Student: The target is a bacterial DUF5678 domain-containing protein, possibly just one domain of it: MAVGDFMTKEEIYAEFESEWIVLKDPVVENYEVKGGILVSHGKDRDAVYAKMSEIPIPRSIATMYTGKIPKGTAVVI

The starting binder is an antibody Fv, numbered sequentially along each chain: VH: EVQLVESGGGLVQPGGSLRLSCAASGFTFREYWMSWVRQAPGKGLEWVANINATGSNTYYLDSLKGRFTISRDNAKNSLYLQMNSLRAEDTAVYYCARKQQRKSKDNSPWGQGTLVTVSS VL: DIQMTQSPSSLSASVGDRVTITCRASQGIDDELAWYQQKPGKAPKLLLYAADKLASGVPSRFSGSGSGTDFTLTISSLQPEDFATYYCQQNYNYPWTFGQGTKVEIK

Computed backbone of the complex, before any changes:
Amino acid sequence: MAVGDFMTKEEIYAEFESEWIVLKDPVVENYEVKGGILVSHGKDRDAVYAKMSEIPIPRSIATMYTGKIPKGTAVVI
Amino acid sequence: EVQLVESGGGLVQPGGSLRLSCAASGFTFREYWMSWVRQAPGKGLEWVANINATGSNTYYLDSLKGRFTISRDNAKNSLYLQMNSLRAEDTAVYYCARKQQRKSKDNSPWGQGTLVTVSS
Amino acid sequence: DIQMTQSPSSLSASVGDRVTITCRASQGIDDELAWYQQKPGKAPKLLLYAADKLASGVPSRFSGSGSGTDFTLTISSLQPEDFATYYCQQNYNYPWTFGQGTKVEIK
């Protein structure tokens, strides 16, 4: 799977282990991201999220993490 | 017994067309992304095209876009490469390959290849 | 396009030797790198994917390392069946690209 591929949620979870994911033009059904075009992925969240600025305006973006959030970890937006 | 078998190669004149086929067996073909990769005689490997599991998305080496078309028929377990406006630089052995999935333990096979020769 | 540069282009080695082949990407590819073995007249065979994951049926003497731009294939103890040409390939971004190959020959 490569940057520029359209990937389903299932493909993303199968392909990327404990990685941060940026998608453009996501497909959303019942308030859930079902897939999108891969913009960036990787283990370094800041490097992966830096690629969001390369998406043309107007932009539609989804982000994902394919790992587990450890119990007791606070998620700060 | 995962197998991929290419066919349809041959000698063709510049500007001609060929359609390559790849017959898949021993795995659930419709669940896998597939690729074409070529190798000119005595040269290295060059990626040609990808197709997703359903056939809804295709990806090409830019220089081949518009001349080559990847397609699949999941009911027939078959992958295709339509090659139009062939040029001498398209002369190569063409391989079909199944994309390796990170969670799969299967060894992702390549076919044995089919030779395309474009020559006057 | 991401260029993949292998080093060396060829090497001579004896059975039992430790062999190291490097692959350098012209830009970061995370771990999206595969290694292939090809013998004359045969199709390439996948050895490793995701930089360090061994494909099914591949002997444990093969190992991979690296992330980002610098990657290494190691054969810990070369066997007679390992004399072949080896290719790295990135699948991070289109077009997918291969290194030029490394020919491993008997000394």

Where do they meet?

Tutor: The site spans the target's N-terminal residues M1 to F6, a helix and loop stretch from E11 to E19, and H41 and K51. It is rich in acidic side chains. Every structure and binding effect we discuss is predicted by computation, not measured.

Student: The first candidate combines heavy-chain K99R with light-chain D30N. What happens?

Tutor: It comes out ahead in the prediction and becomes the working design. In CDR-H3, arginine rests against target M1 as lysine does, but its salt bridge goes to target D5 instead of E15. In CDR-L1, aspartate only grazes target H41, whereas asparagine hydrogen-bonds to its backbone. Shedding a negative charge may also suit this acidic site, but neither swap can be credited alone.

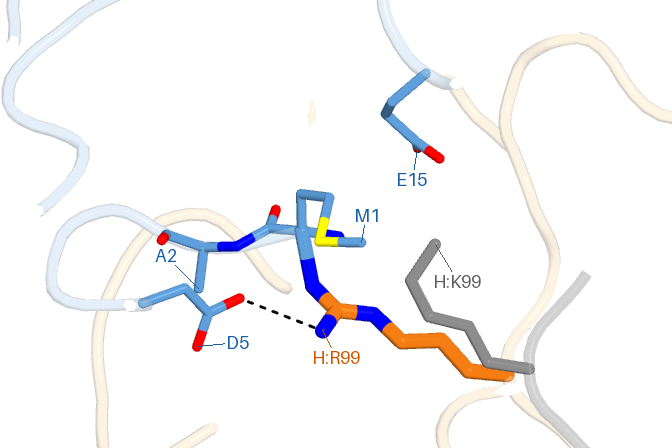
Heavy-chain K99R near target M1, A2, D5 and E15, with the old side chain gray, the new one orange and target residues blue. Dashes in these pictures mark polar contacts in a single prediction; a bond that most other predictions lack is treated as absent in the text.

Student: What about heavy-chain Y59L with heavy-chain Q100F?

Tutor: The modelled interaction gets much weaker. Y59, in CDR-H2, lies against target D5 and hydrogen-bonds to the F6 backbone, while Q100, in CDR-H3, just brushes target E15. Leucine has no hydroxyl to offer, which may matter, but the candidate has no reliable pose and either swap could be responsible.

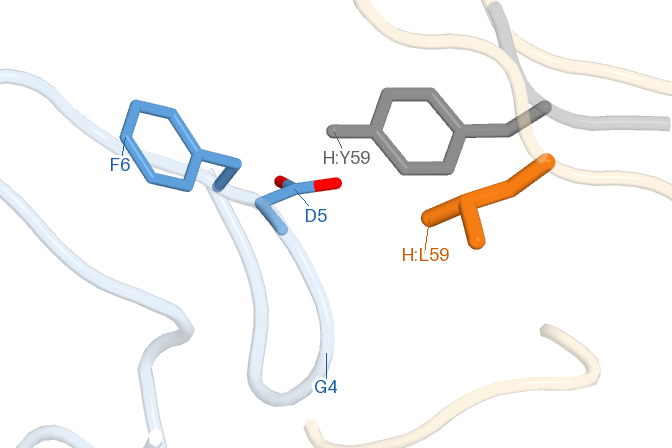
Heavy-chain Y59L near target G4, D5 and F6.

Student: And heavy-chain Y59R alone?

Tutor: That comes out behind in the prediction. Tyrosine's contacts give way to a hydrogen bond with the target's G4 backbone and a salt bridge with D5. Meanwhile, heavy-chain R99 loses its own bridge to D5. The arginines seem to compete for one partner, leaving little to offset the lost ring.

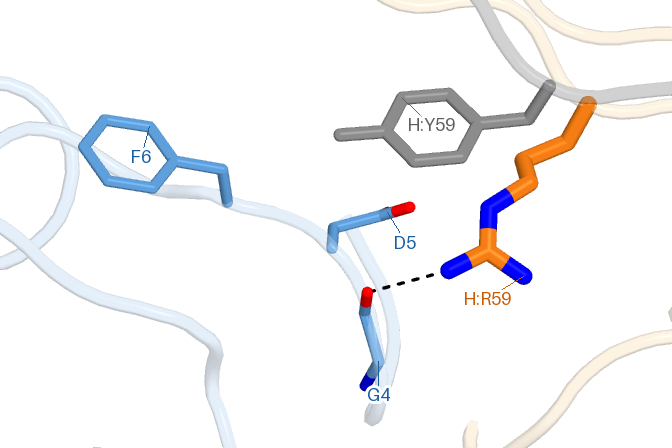
Heavy-chain Y59R beside target G4, D5 and F6.

Student: How does heavy-chain R102Y fare?

Tutor: It falls far behind in the prediction. In the working design, this CDR-H3 arginine packs against target E15 and F16, hydrogen-bonds to E15 through its backbone and forms a salt bridge with E19. Tyrosine cannot supply that charge pair, a plausible cost, though its pose is too uncertain to interpret.

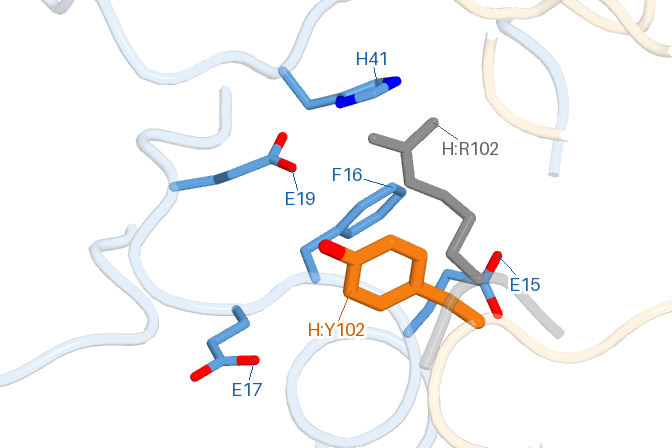
Heavy-chain R102Y, laid onto the earlier design's pose, with target E15, F16, E17, E19 and H41.

Student: What does light-chain E32D do?

Tutor: The modelled interaction gets stronger, and the swap joins the working design. Both acids hydrogen-bond to target H41 and sit against it, so the contacts don't explain the gain. Aspartate is one carbon shorter and might hold that arrangement with less flexibility to give up.

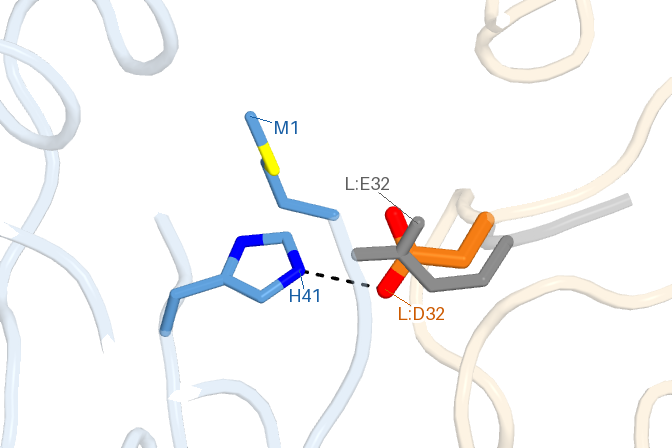
Light-chain E32D near target M1 and H41.

Student: Suppose we combine heavy-chain N57T and light-chain Y92V.

Tutor: The prediction puts that candidate far behind. Position 57, in CDR-H2, loses a faint touch on target F6. Position 92, in CDR-L3, keeps its backbone-to-backbone hydrogen bond with target V3 but stops packing against it, as does neighbouring light-chain N93. Both new residues branch close to the backbone, which could disturb their loops, but their effects can't be separated.

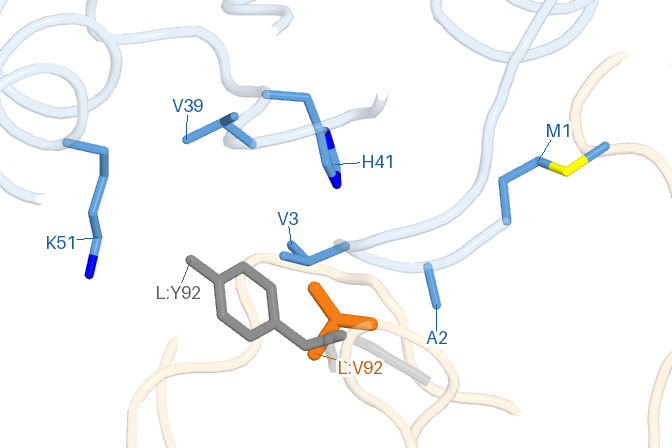
Light-chain Y92V with target M1, A2, V3, V39, H41 and K51.

Student: What about heavy-chain N52S?

Tutor: It comes out about level in the prediction, so the working design keeps asparagine. Neither residue at this CDR-H2 position touches the target consistently. Elsewhere, heavy-chain K103 picks up target F16, and light-chain D31 is no longer close to the like-charged target E19, without noticeable benefit.

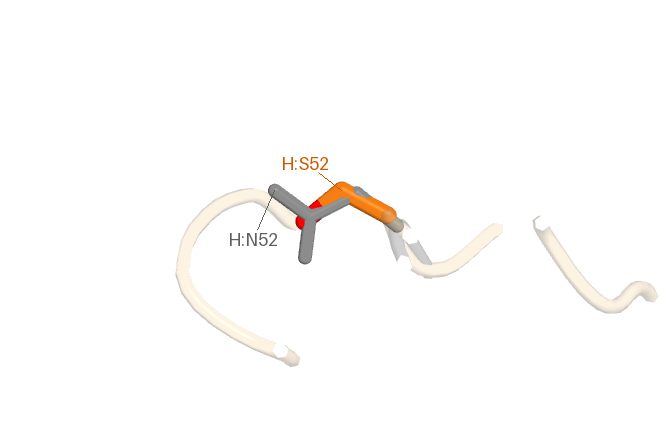
Heavy-chain N52S, with no target residue close enough to draw.

Student: And heavy-chain Q101N?

Tutor: The modelled interaction gets much stronger, and this becomes the working design. Glutamine at this CDR-H3 position only skims target E15. Asparagine packs against E15 and hydrogen-bonds to both it and the target's A14 backbone. The shorter side chain apparently puts the same amide group where it can find partners.

Nearby, heavy-chain K103 trades packing on target A14 for F16. Light-chain D31 is no longer near target E19, and light-chain N93 loses its packing on V3.

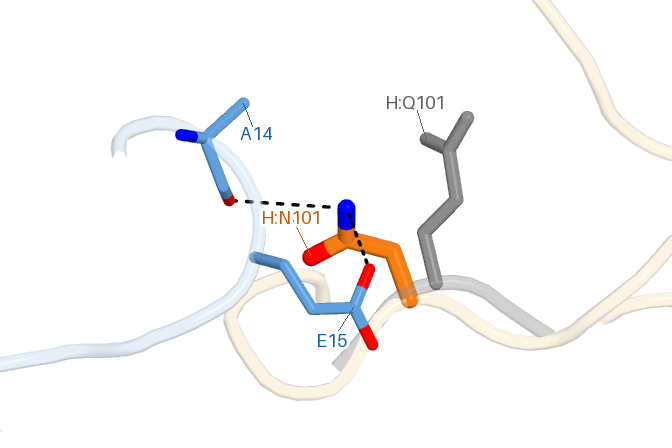
Heavy-chain Q101N beside target A14 and E15.

Student: Does heavy-chain N107P change anything?

Tutor: The modelled interaction stays much the same, and the swap isn't kept. This part of CDR-H3 has no lasting target contact with either residue. Proline restricts the backbone, and heavy-chain K103 regains contact with target A14, but neither change shows in the outcome.

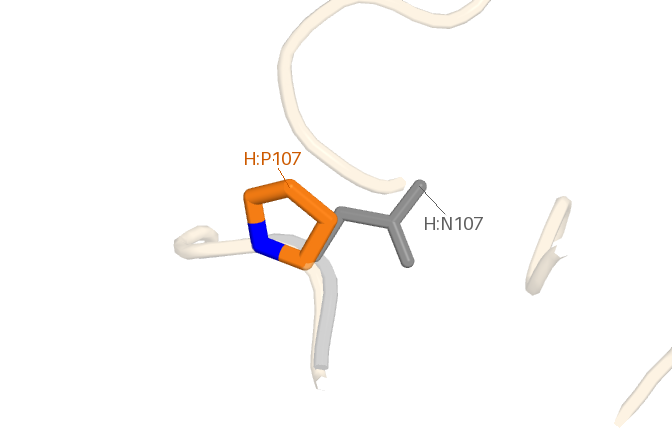
Heavy-chain N107P, with no target residue within drawing range.

Student: How about heavy-chain K103L?

Tutor: It comes out behind in the prediction. This CDR-H3 lysine lies along target E15, F16 and E17, hydrogen-bonding to the Y13 backbone and forming a salt bridge with E17. Leucine covers the same stretch plus A14, but makes neither polar interaction. That suggests lysine's charged tip matters more than extra hydrophobic contact.

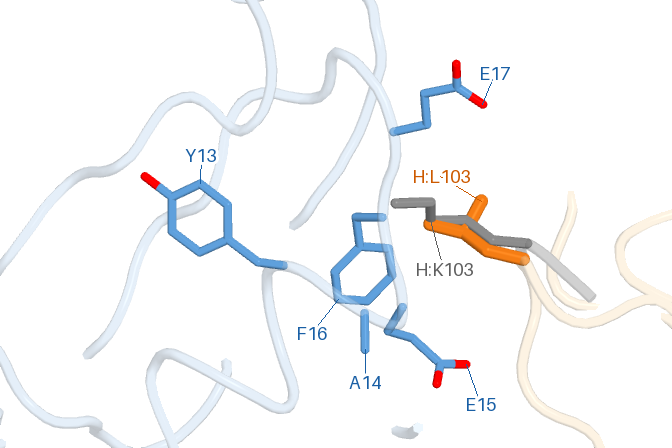
Heavy-chain K103L along target Y13 to E17.

Student: What happens with heavy-chain R30S?

Tutor: The prediction hardly moves, so arginine stays. Neither side chain at this CDR-H1 position engages the target steadily, and heavy-chain K103's added contact with target A14 makes no evident difference. Even against an acidic site, a positive charge seems dispensable when it has no partner.

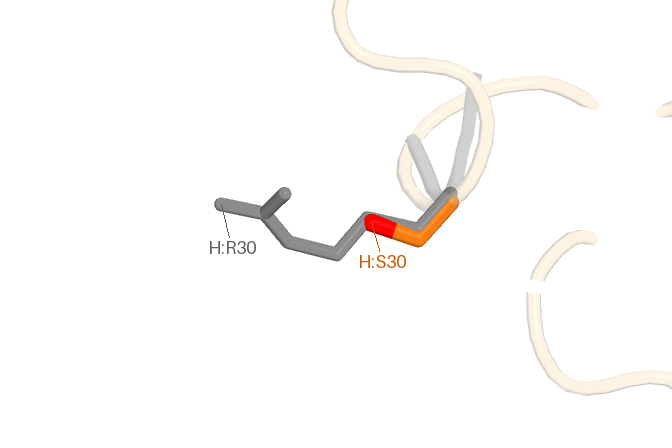
Heavy-chain R30S, with no target residue near enough to show.

Student: And light-chain Y92M?

Tutor: It is roughly even in the prediction, and tyrosine stays. Methionine preserves the backbone hydrogen bond to target V3 while giving up the packing there. So that packing looks expendable, and its loss is probably not enough to explain the earlier result with heavy-chain N57T and light-chain Y92V.

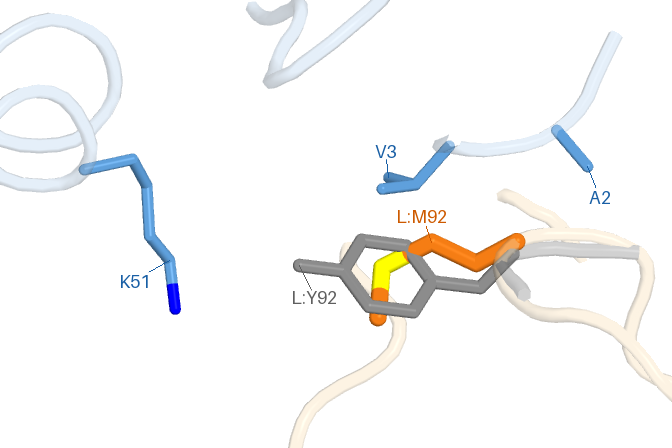
Light-chain Y92M near target A2, V3 and K51.

Student: What about heavy-chain T54D together with light-chain N93S?

Tutor: The modelled interaction is essentially unchanged, and neither swap is carried forward. Position 54, in CDR-H2, has no regular target contact before or after. Position 93, in CDR-L3, only brushes target A2 and V3 either way. Both appear peripheral.

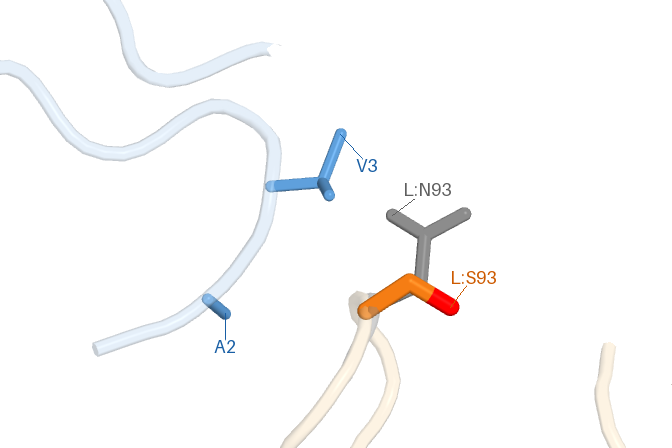
Light-chain N93S beside target A2 and V3.

Student: How does heavy-chain W33L do?

Tutor: The modelled interaction gets far weaker. This CDR-H1 tryptophan spans target M1, D5 and E11, and hydrogen-bonds to E11. Leucine keeps only M1, and heavy-chain K103's added contact with target A14 doesn't compensate. A smaller hydrophobic group apparently cannot replace a broad ring that also carries a hydrogen-bond donor.

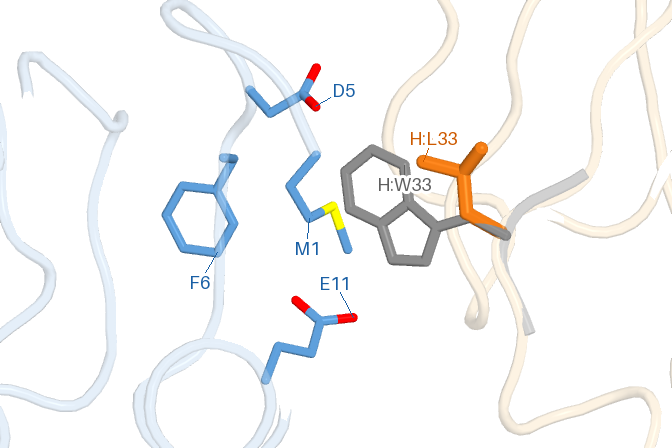
Heavy-chain W33L with target M1, D5, F6 and E11.

Student: And light-chain N91D?

Tutor: The prediction places it behind. Both residues at this CDR-L3 position make only glancing contact with target M1 and A2, so the contacts offer no explanation. A new negative charge might be costly at an acidic interface, or asparagine might help support the loop.

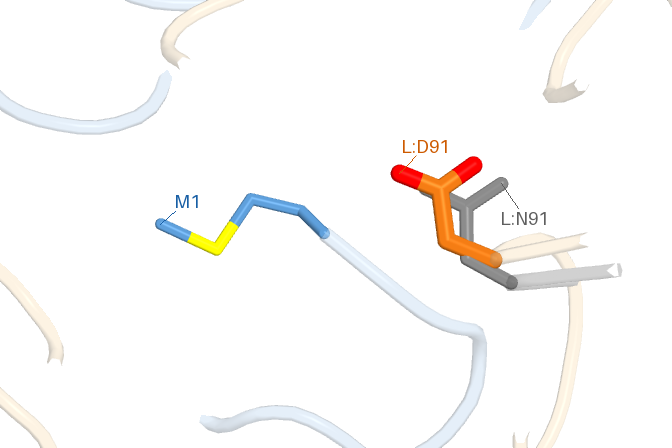
Light-chain N91D near target M1.

Student: What does heavy-chain N101A do?

Tutor: It comes out far behind in the prediction. Alanine loses the hydrogen bonds to target A14 and E15 and scarcely reaches E15, although heavy-chain K103 again picks up A14. Together with the glutamine result, this suggests that shortness alone is not enough: the position needs an amide at the appropriate distance.

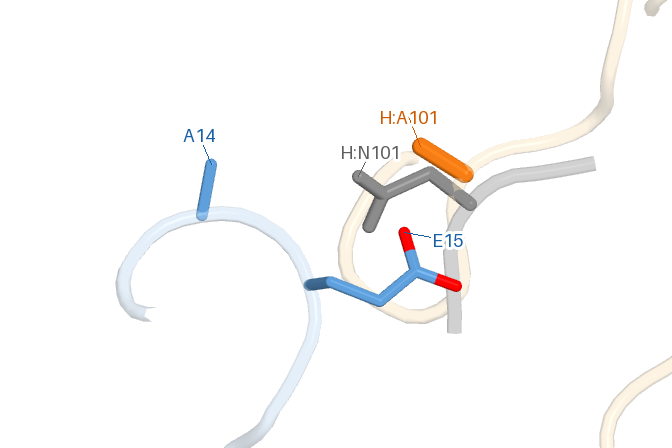
Heavy-chain N101A beside target A14 and E15.

Student: What about heavy-chain W33K?

Tutor: The modelled interaction gets much weaker. Lysine could in principle pair with an acid, but it only grazes target M1, M7 and E11, losing tryptophan's packing and hydrogen bond. Added contacts from heavy-chain R102 to target M1, heavy-chain K103 to A14 and light-chain N93 to V3 don't make up for it. As with leucine, the missing ring is the likely cause.

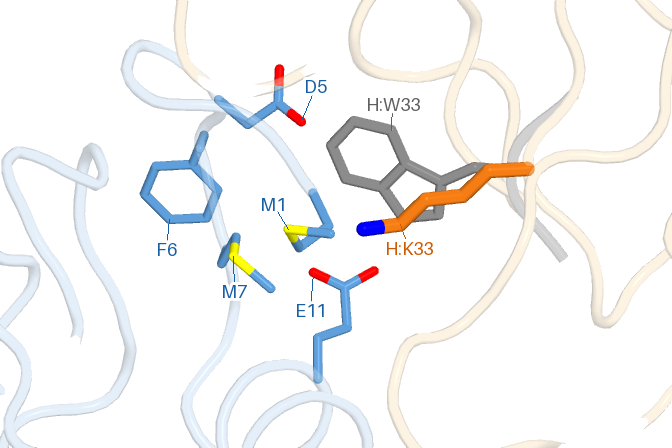
Heavy-chain W33K with target M1, D5, F6, M7 and E11.

Student: And heavy-chain R102K?

Tutor: That drops far behind in the prediction. Lysine keeps the charge, yet loses the bridge to target E19 and the backbone hydrogen bond to E15, and only skims E15 and F16. Its neighbours suffer too: heavy-chain N101 loses its hydrogen bond to E15, and heavy-chain K103 loses F16 packing and its E17 bridge. Light-chain N93 regains target V3, but light-chain D31 is again near E19. Since tyrosine also fares badly, arginine's reach and flat, charged tip probably help seat the whole loop.

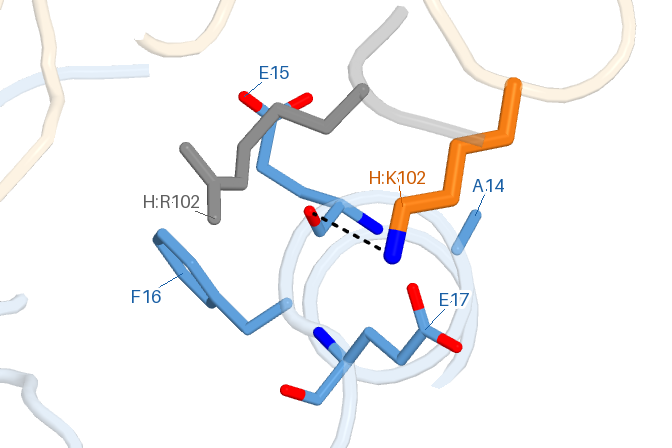
Heavy-chain R102K, with the old binder laid onto the new pose, near target A14 to E17.

Student: Which design is best overall?

Tutor: The one carrying heavy-chain K99R and Q101N with light-chain D30N and E32D. It comes out far ahead of the start in the prediction, with a confidently modelled interface.

Its sequence is: VH: EVQLVESGGGLVQPGGSLRLSCAASGFTFREYWMSWVRQAPGKGLEWVANINATGSNTYYLDSLKGRFTISRDNAKNSLYLQMNSLRAEDTAVYYCARRQNRKSKDNSPWGQGTLVTVSS VL: DIQMTQSPSSLSASVGDRVTITCRASQGINDDLAWYQQKPGKAPKLLLYAADKLASGVPSRFSGSGSGTDFTLTISSLQPEDFATYYCQQNYNYPWTFGQGTKVEIK

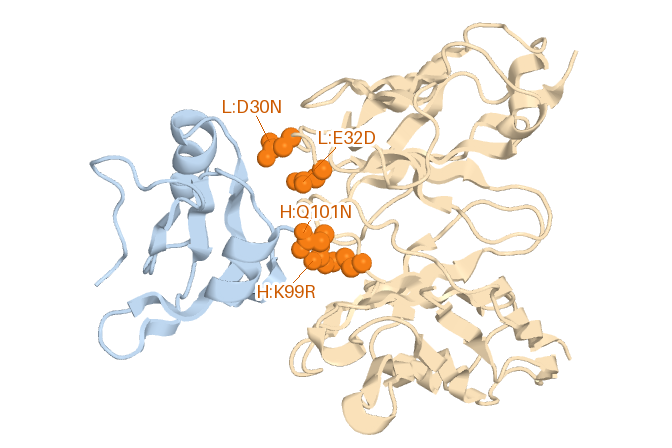
The whole final complex, with the target pale blue, the binder pale orange and side chains that differ from the start as orange spheres.

Student: So what does this target want from a binder?

Tutor: The predictions favor precisely placed polar and basic side chains along the target's Y13 to E19 stretch. In the heavy chain, that means asparagine at 101 for A14 and E15, arginine at 102 for E19, and lysine at 103 for Y13 and E17. Heavy-chain R99 rests on target M1 and bridges to E15 in the final model, though its benefit is never isolated.

Around the target's N-terminal segment, they favor aromatics that also hydrogen-bond: heavy-chain W33 and Y59. Light-chain Y94 and W96 pack there too but are untested, while light-chain position 92 seems to contribute mainly through its backbone. At target H41, they favor light-chain D32, alongside N30, which is only assessed in combination.

They argue against replacing those heavy-chain rings, trading heavy-chain K103's charge for hydrophobic contact, adding an acid at light-chain 91, or treating lysine as equivalent to arginine at heavy-chain 102. Swaps away from the interface, at heavy-chain 30, 52 and 107, offer little predicted gain.